Fitting a nanobody to a mycobacterial NUMOD4 protein

The surface we are looking at is a stretch of beta strands and loops, with aromatic, acidic and basic side chains close together. It belongs to a NUMOD4 motif family protein from Mycobacteroides abscessus, and our sequence may be just one domain of it.

The target is: MEEEVWRFVPGHWRYFVSSQGQVYSFRTKRILKPDVVSGRYPRVDLDGKQTVKVHHLVAAAFLGPRPEGALVLHRDDDATNNTLDNIY

The binder, a nanobody of 118 residues, starts as: QVQLQESGGGLVQPGGSLRLSCIASGRTSSIDAMGWFRQVPGKERTFVSGITLLEDETYYVNSVKGRFTISRDRAKNTVYLQMNSLKPEDTAVYYCAAVSPRRGLDYWGQGTQVTVSS

Modelled complex:
């Protein structure tokens, strides 16, 4: 069992994201509950100004800067499985 | 319960250097990350640099990359911010922060003043 790892979200320094796809807000002191609609990527609202897909946050924090035009994909095609091992 | 104690602030000329320290005490095993924020009067506290305590992964806001270095001494539960090539715009109160996201807890120090002026 791998230990959950937390990193700051680049560009959104009031937020942490974990290797298991959890997002924490320093401002509200809460793990954010993603907005999940069947058939869509789970999303969280950052600072009340921007809605961001959770798998994009995991990729940005753990996989580094993205080449222009690169996609963030799910290995098992399950858009709700945002663990780091499932993101490429 | 975690207590944070900052030190190392002061007055320095442009181009100078300072090293901030933050000692964590109490139940520090629950902390996942520590970092530095700064605040100019009348504005919100903004992120400067952070370090994750399991992997020692470091992060910097763009305006300080190449000038500031965050590090830590695990044996002393101490995080450092080495600030080189200081500019007047770095003038602020610098706060140490520690975070345990799974427990919904964050901790802040009292702040230390950094003033960069000729």
């Amino acid at each position: 069992m791998e230990e959950e790892v937390w990193r700051f979200v680049p560009g959104h320094w009031r937020y942490f994201v974990s290797s298991q796809g959890q997002v924490y807000s320093f401002r509200t002191k809460r793990i954010l509950k993603p907005d999940v609609v069947s058939g869509r990527y789970p999303r969280v609202d950052l600072d009340g100004k921007q809605t961001v897909k959770v798998h994009h946050l995991v990729a940005a924090a753990f996989l580094g800067p993205r080449p222009e035009g690169a996609l963030v994909l799910h290995r098992d095609d399950d858009a709700t499985n945002n663990t780091l091992d499932n993101i490429y | 319960q975690v207590q944070l104690q900052e030190s190392g602030g002061g007055l320095v000329q442009p181009g100078g250097s300072l090293r901030l320290s933050c000692i964590a005490s109490g139940r520090t095993s629950s902390i996942d990350a520590m970092g530095w924020f700064r605040q100019v009067p009348g504005k919100e506290r903004t992120f400067v640099s952070g370090i994750t305590l399991l992997e020692d992964e470091t992060y910097y806001v763009n305006s300080v990359k190449g000038r500031f270095t965050i590090s830590r001494d695990r044996a002393k539960n101490t995080v450092y911010l080495q600030m080189n090539s200081l500019k007047p715009e770095d003038t602020a109160v610098y706060y140490c922060a520690a975070v345990s996201p799974r427990r919904g807890l964050d901790y802040w120090g009292q702040g230390t003043q950094v003033t960069v002026s000729s």

Residues are numbered sequentially along each chain, without an antibody numbering scheme. Every structure and outcome here is computed, and none has been checked by experiment. We compare each mutant with the parent sequence, meaning the best design so far. Mutations are always in the binder, which at the outset has no reliably predicted position on the target.

We begin in CDR2 with Thr52 to Asp and Tyr59 to Arg. The calculation disfavors the pair. Two neutral side chains become charged, but neither mutant nor parent settles on the target, so there are no contacts to explain the result. We keep the parent.

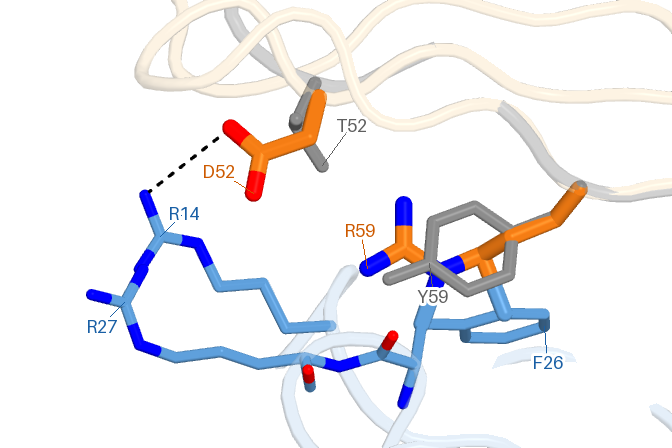
Thr52 to Asp and Tyr59 to Arg near target Arg14, Phe26 and Arg27, with the old binder overlaid on the new pose; in the close-ups, old side chains are gray, new ones orange and target residues blue. Here and below, any dashes link polar atoms that lie close in one sampled model; the text goes by what most predictions agree on, which may be fewer bonds.

Next come Glu57 to Gly in CDR2 and Gly104 to Phe in CDR3. Predicted binding is about the same. Removing an acid from one loop and adding a ring to another leaves the placement uncertain, and neither mutation is kept.

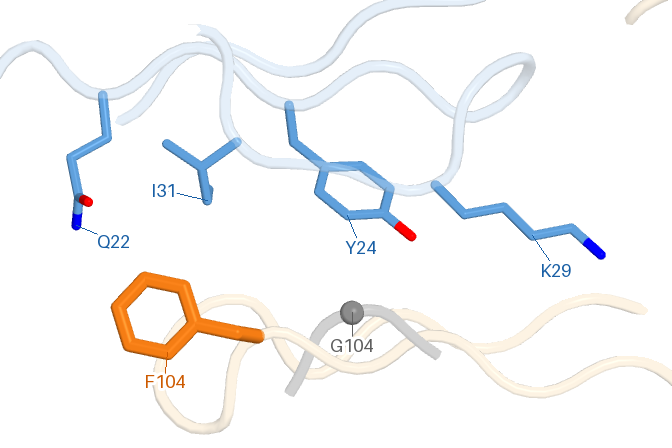
Gly104 to Phe, with target Gln22, Tyr24, Lys29 and Ile31.

Now take Asp106 to Met, alone in CDR3. The calculation is essentially indifferent. A flexible hydrophobic chain replaces a short acid, but without a trustworthy complex we learn little about what this position needs. The parent stands.

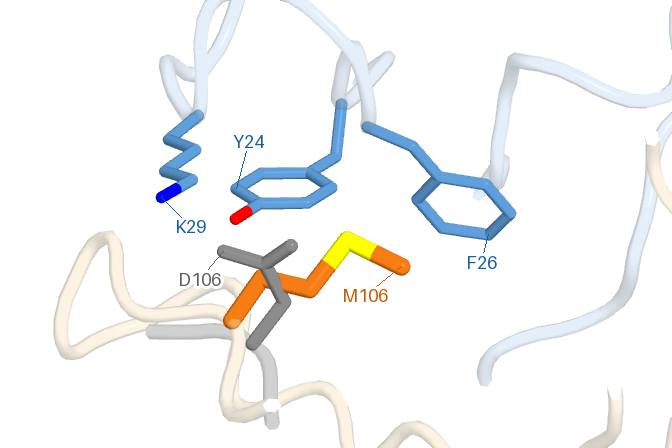
Asp106 to Met, with target Tyr24, Phe26 and Lys29.

Asp32 to Ser, Leu54 to Tyr, Tyr59 to Lys and Gly104 to Asn together change all three CDRs. This mutant is predicted to impair binding, and we set it aside. It too lacks a dependable placement, so we cannot trace the loss to any one mutation.

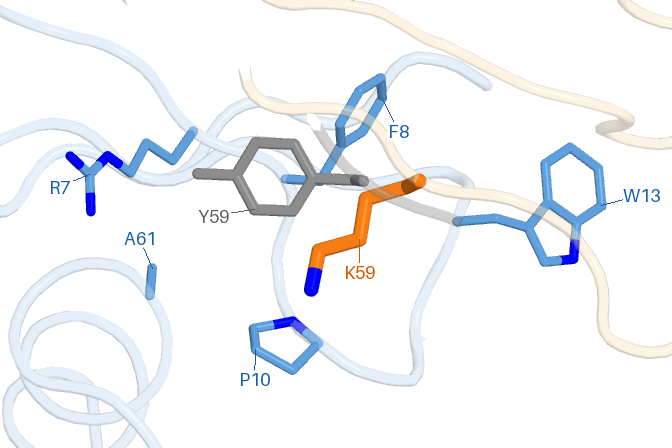
Tyr59 to Lys, with target Arg7, Phe8, Pro10, Trp13 and Ala61.

What about Ala33 to Ile in CDR1, with Tyr59 to Met? Predicted binding hardly moves. Both new side chains are hydrophobic, yet the binder still finds no definite site, and we stay with the starting sequence.

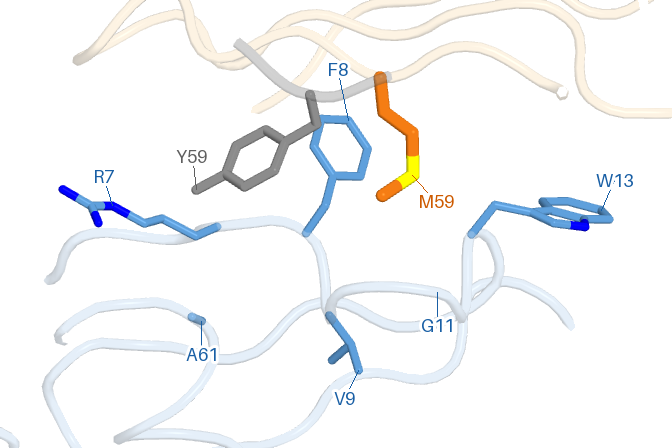
Tyr59 to Met, with target Arg7, Phe8, Val9, Gly11, Trp13 and Ala61.

The next mutant combines Ile51 to Asp, Thr52 to Lys, Tyr59 to Gly and Val99 to Pro. It is disfavored by the calculation and dropped. New charges, a glycine and a proline could all disturb the nanobody's own structure, but that is conjecture, with no reliable interface to inspect.

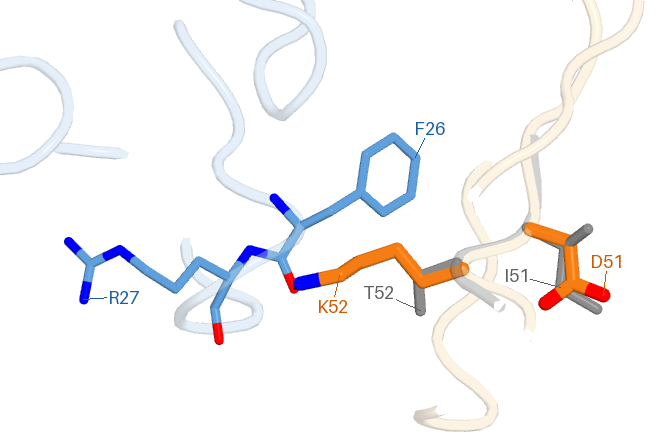
Ile51 to Asp and Thr52 to Lys near target Phe26 and Arg27, with the old binder overlaid on the new pose.

Asp32 to Leu, paired with Arg102 to Met, is predicted to impair binding. Each mutation trades a charge for a hydrophobic group. The docking remains unresolved, leaving the reason open and the parent unchanged.

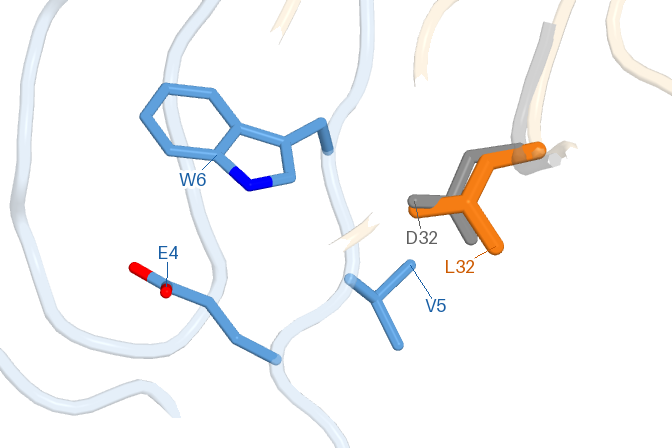
Asp32 to Leu near target Glu4, Val5 and Trp6, with the old binder superposed on the new pose.

Now we combine Ala33 to Ile with Thr52 to Ser. The calculation favors this mutant, and a defined complex emerges where there was none. Binder Ile33 nestles against the target's Trp6, Phe8 and Phe16, while binder Ser52 hydrogen bonds to the backbone of Trp6. A branched hydrocarbon suits those aromatic rings, and serine, lacking threonine's methyl, may approach the strand more easily. Remember that Ile33 made no difference alongside Met59. It may need Ser52, Tyr59 or both, so we credit the pair and take this as the new parent sequence.

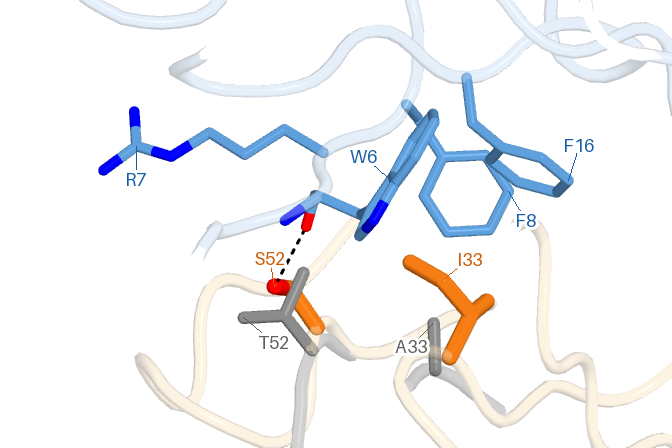
Ala33 to Ile and Thr52 to Ser, with target Trp6, Arg7, Phe8 and Phe16.

Pro101 to Arg, in CDR3, is predicted to impair binding severely. In the parent, the proline ring rests against target Trp6 and Tyr24; with arginine, the whole placement becomes uncertain. Proline probably offers both a compact surface for those rings and a restraint on the loop, which a long, flexible cation cannot replace. We keep Pro101.

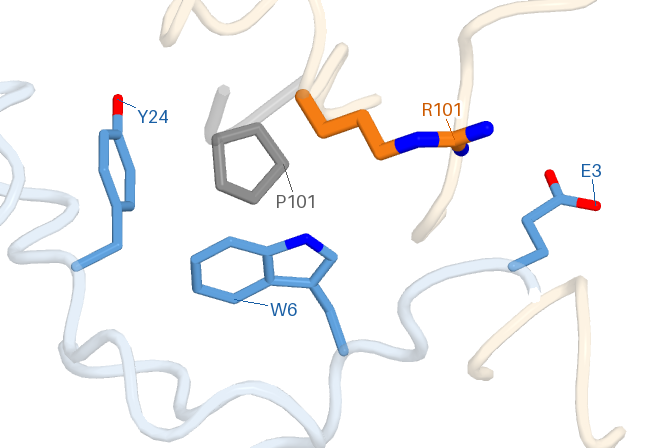
Pro101 to Arg near target Glu3, Trp6 and Tyr24, with the mutant overlaid on the parent's pose.

One position back, Ser100 to Ala leaves predicted binding much as it was. Neither side chain makes lasting contact with the target, so the hydroxyl seems dispensable. Binder Val99 picks up contact with target Tyr24, without an evident benefit, and Ser100 stays.

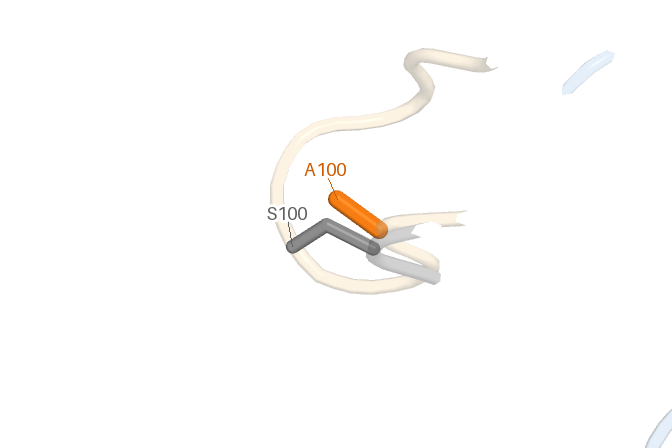
Ser100 to Ala, with no target residue near enough to be drawn.

Returning to CDR2, we try Glu55 to Asp. This is predicted to improve binding. The glutamate lies against target Val5 and Arg7 and forms a salt bridge with the arginine; aspartate keeps the bridge but gives up the packing. The contacts alone therefore do not explain the gain, though a shorter acid may lose less freedom in making the same ion pair. Asp55 joins the parent sequence.

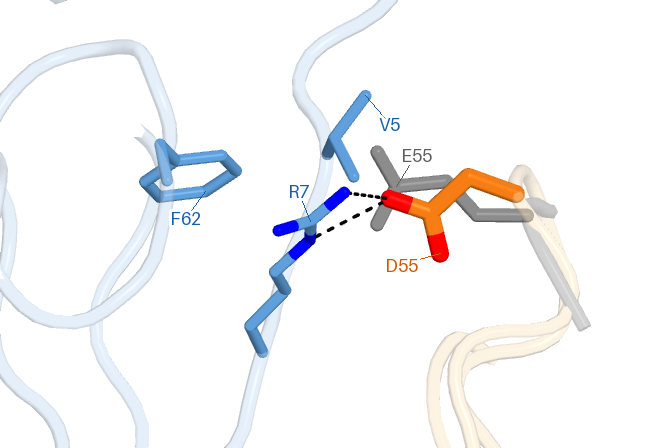
Glu55 to Asp, with target Val5, Arg7 and Phe62.

Next we make Asp32 to Glu, Ser52 to Thr, Leu54 to Thr and Val99 to Pro. The calculation strongly disfavors the combination. In the parent, Asp32 lies against target Trp6, Ser52 bonds to that residue's backbone, Leu54 covers target Glu3 and Val5, and Val99 meets target Phe16, Tyr24 and Phe26. The mutant has no dependable binding position at all. Disturbing so much of the interface is a plausible cause, but we cannot single out a mutation, and none is retained.

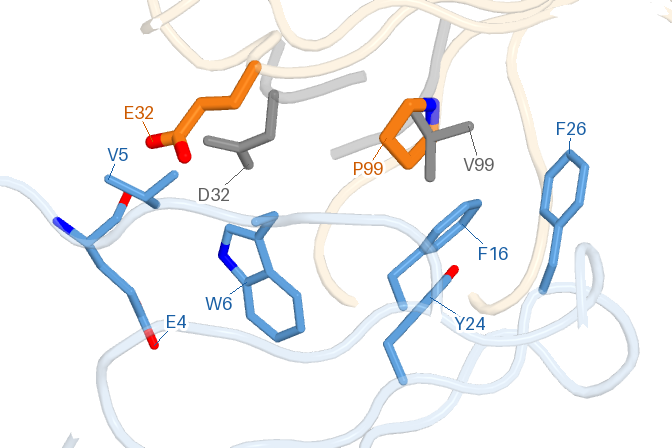
Asp32 to Glu and Val99 to Pro near target Glu4, Val5, Trp6, Phe16, Tyr24 and Phe26, with the mutant superposed on the parent's pose.

Then comes Asp106 to Glu, which is predicted to impair binding. Either acid sits against target Phe26 and Lys29 and forms a salt bridge with the lysine, so the contacts do not account for the difference. Perhaps aspartate already has the necessary reach, and the extra methylene only adds flexibility or strain. Asp106 remains.

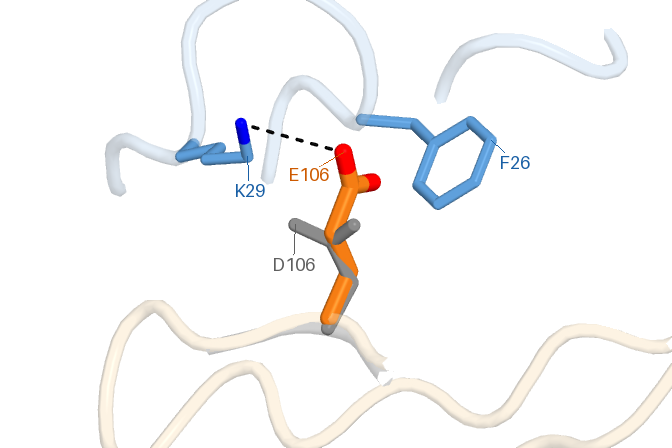
Asp106 to Glu, with target Phe26 and Lys29.

Gly50 to Phe with Leu105 to Tyr is disfavored by the calculation. Binder Gly50 only grazes target Phe8, whereas the new ring presses against target Phe16; position 105 just brushes target Tyr24 either way. Elsewhere, binder Asp55 gains contact with target Val5, and binder Tyr59 with target Arg7. But Ile33 loses the target's Phe8, and Val99 loses its Phe16. The added bulk may wedge apart surfaces that already fit, although the two mutations are not tested separately. We keep the parent.

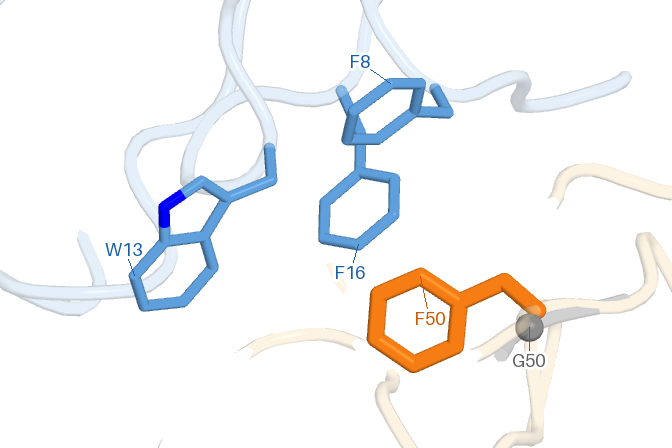
Gly50 to Phe, with target Phe8, Trp13 and Phe16.

Now consider Asp32 to Ser, Asp56 to Gly, Glu57 to Ser and Arg103 to Glu. A large improvement in binding is predicted. At the mutated positions, the partners are unchanged: residue 32 still lies against target Trp6, residue 57 against target Arg7, and residues 56 and 103 have no persistent contact. The gains appear nearby. Binder Asp55 now touches target Val5, while binder Tyr59 meets target Trp13 and hydrogen bonds to the backbone of target Gly11.

Smaller, neutral residues may let CDR1 and CDR2 settle more closely, and losing an acid near target Glu4 may ease repulsion. These are inferences about the group, and Ser32 has already appeared in a disfavored combination on the starting sequence. All four mutations pass into the parent.

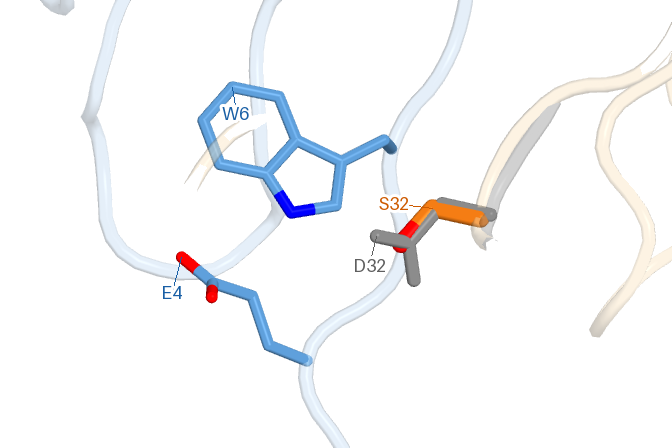
Asp32 to Ser, with target Glu4 and Trp6.

We turn to Leu54 to Arg, Asp55 to Ile, Ser57 to Tyr and Pro101 to Tyr. Predicted binding is heavily impaired. The parent uses Leu54 against target Glu3 and Val5, Asp55 and Ser57 against target Arg7, and Pro101 against target Trp6 and Tyr24. The mutant no longer docks reliably. Isoleucine cannot make the salt bridge, and the larger side chains may crowd the surface. Losing Pro101 echoes the earlier arginine result, but it cannot take all the blame here. We discard this mutant.

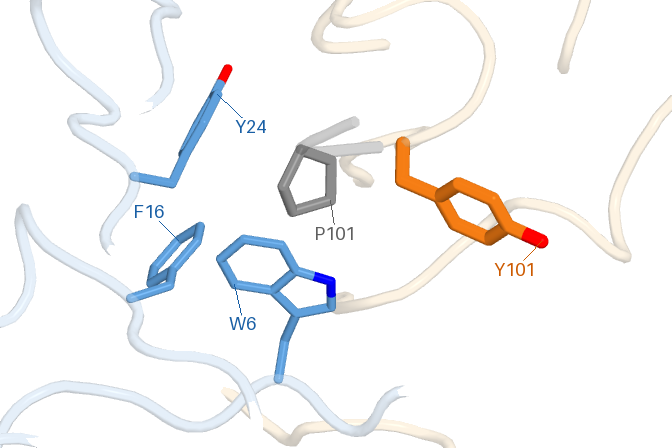
Pro101 to Tyr near target Trp6, Phe16 and Tyr24, with the mutant overlaid on the parent's pose.

The best design overall thus carries Asp32 to Ser, Ala33 to Ile, Thr52 to Ser, Glu55 to Asp, Asp56 to Gly, Glu57 to Ser and Arg103 to Glu. The calculation favors it by a wide margin over the start, though its interface is predicted with only moderate confidence.

Its sequence is: QVQLQESGGGLVQPGGSLRLSCIASGRTSSISIMGWFRQVPGKERTFVSGISLLDGSTYYVNSVKGRFTISRDRAKNTVYLQMNSLKPEDTAVYYCAAVSPREGLDYWGQGTQVTVSS

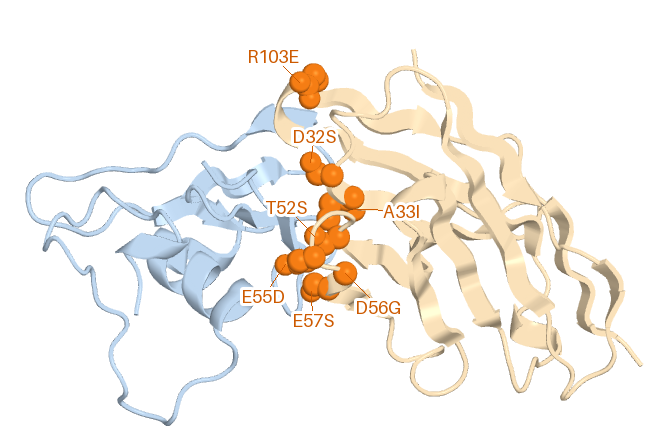
The whole final complex, with the target pale blue, the binder pale orange and side chains that differ from the start as orange spheres.

So what does this target want? The predictions favor compact hydrophobic side chains over its aromatic surface: binder Ile33 against target Trp6, Phe8 and Phe16, Val99 against Phe16, Tyr24 and Phe26, and Pro101 against Trp6 and Tyr24. Binder Tyr59 adds a ring against target Phe8, Pro10 and Trp13, plus a hydrogen bond to Gly11. The framework's Phe37, Phe47 and Trp108 together cover target Phe8, Trp13 and Phe26, though no mutant tests them.

Around that center, the favored design has small serines at binder positions 32, 52 and 57, with Ser52 bonding to the target's backbone, and Leu54 over target Glu3 and Val5. Binder Arg102 pairs with target Glu4 and hydrogen bonds to target Gln20. Acids at binder positions 55 and 106 meet target Arg7 and Lys29, and at both the predictions prefer aspartate to glutamate. They argue against lengthening those acids, against replacing Pro101 with a large side chain and, more tentatively, against adding bulk at positions 50 and 105 or reworking several contact residues at once.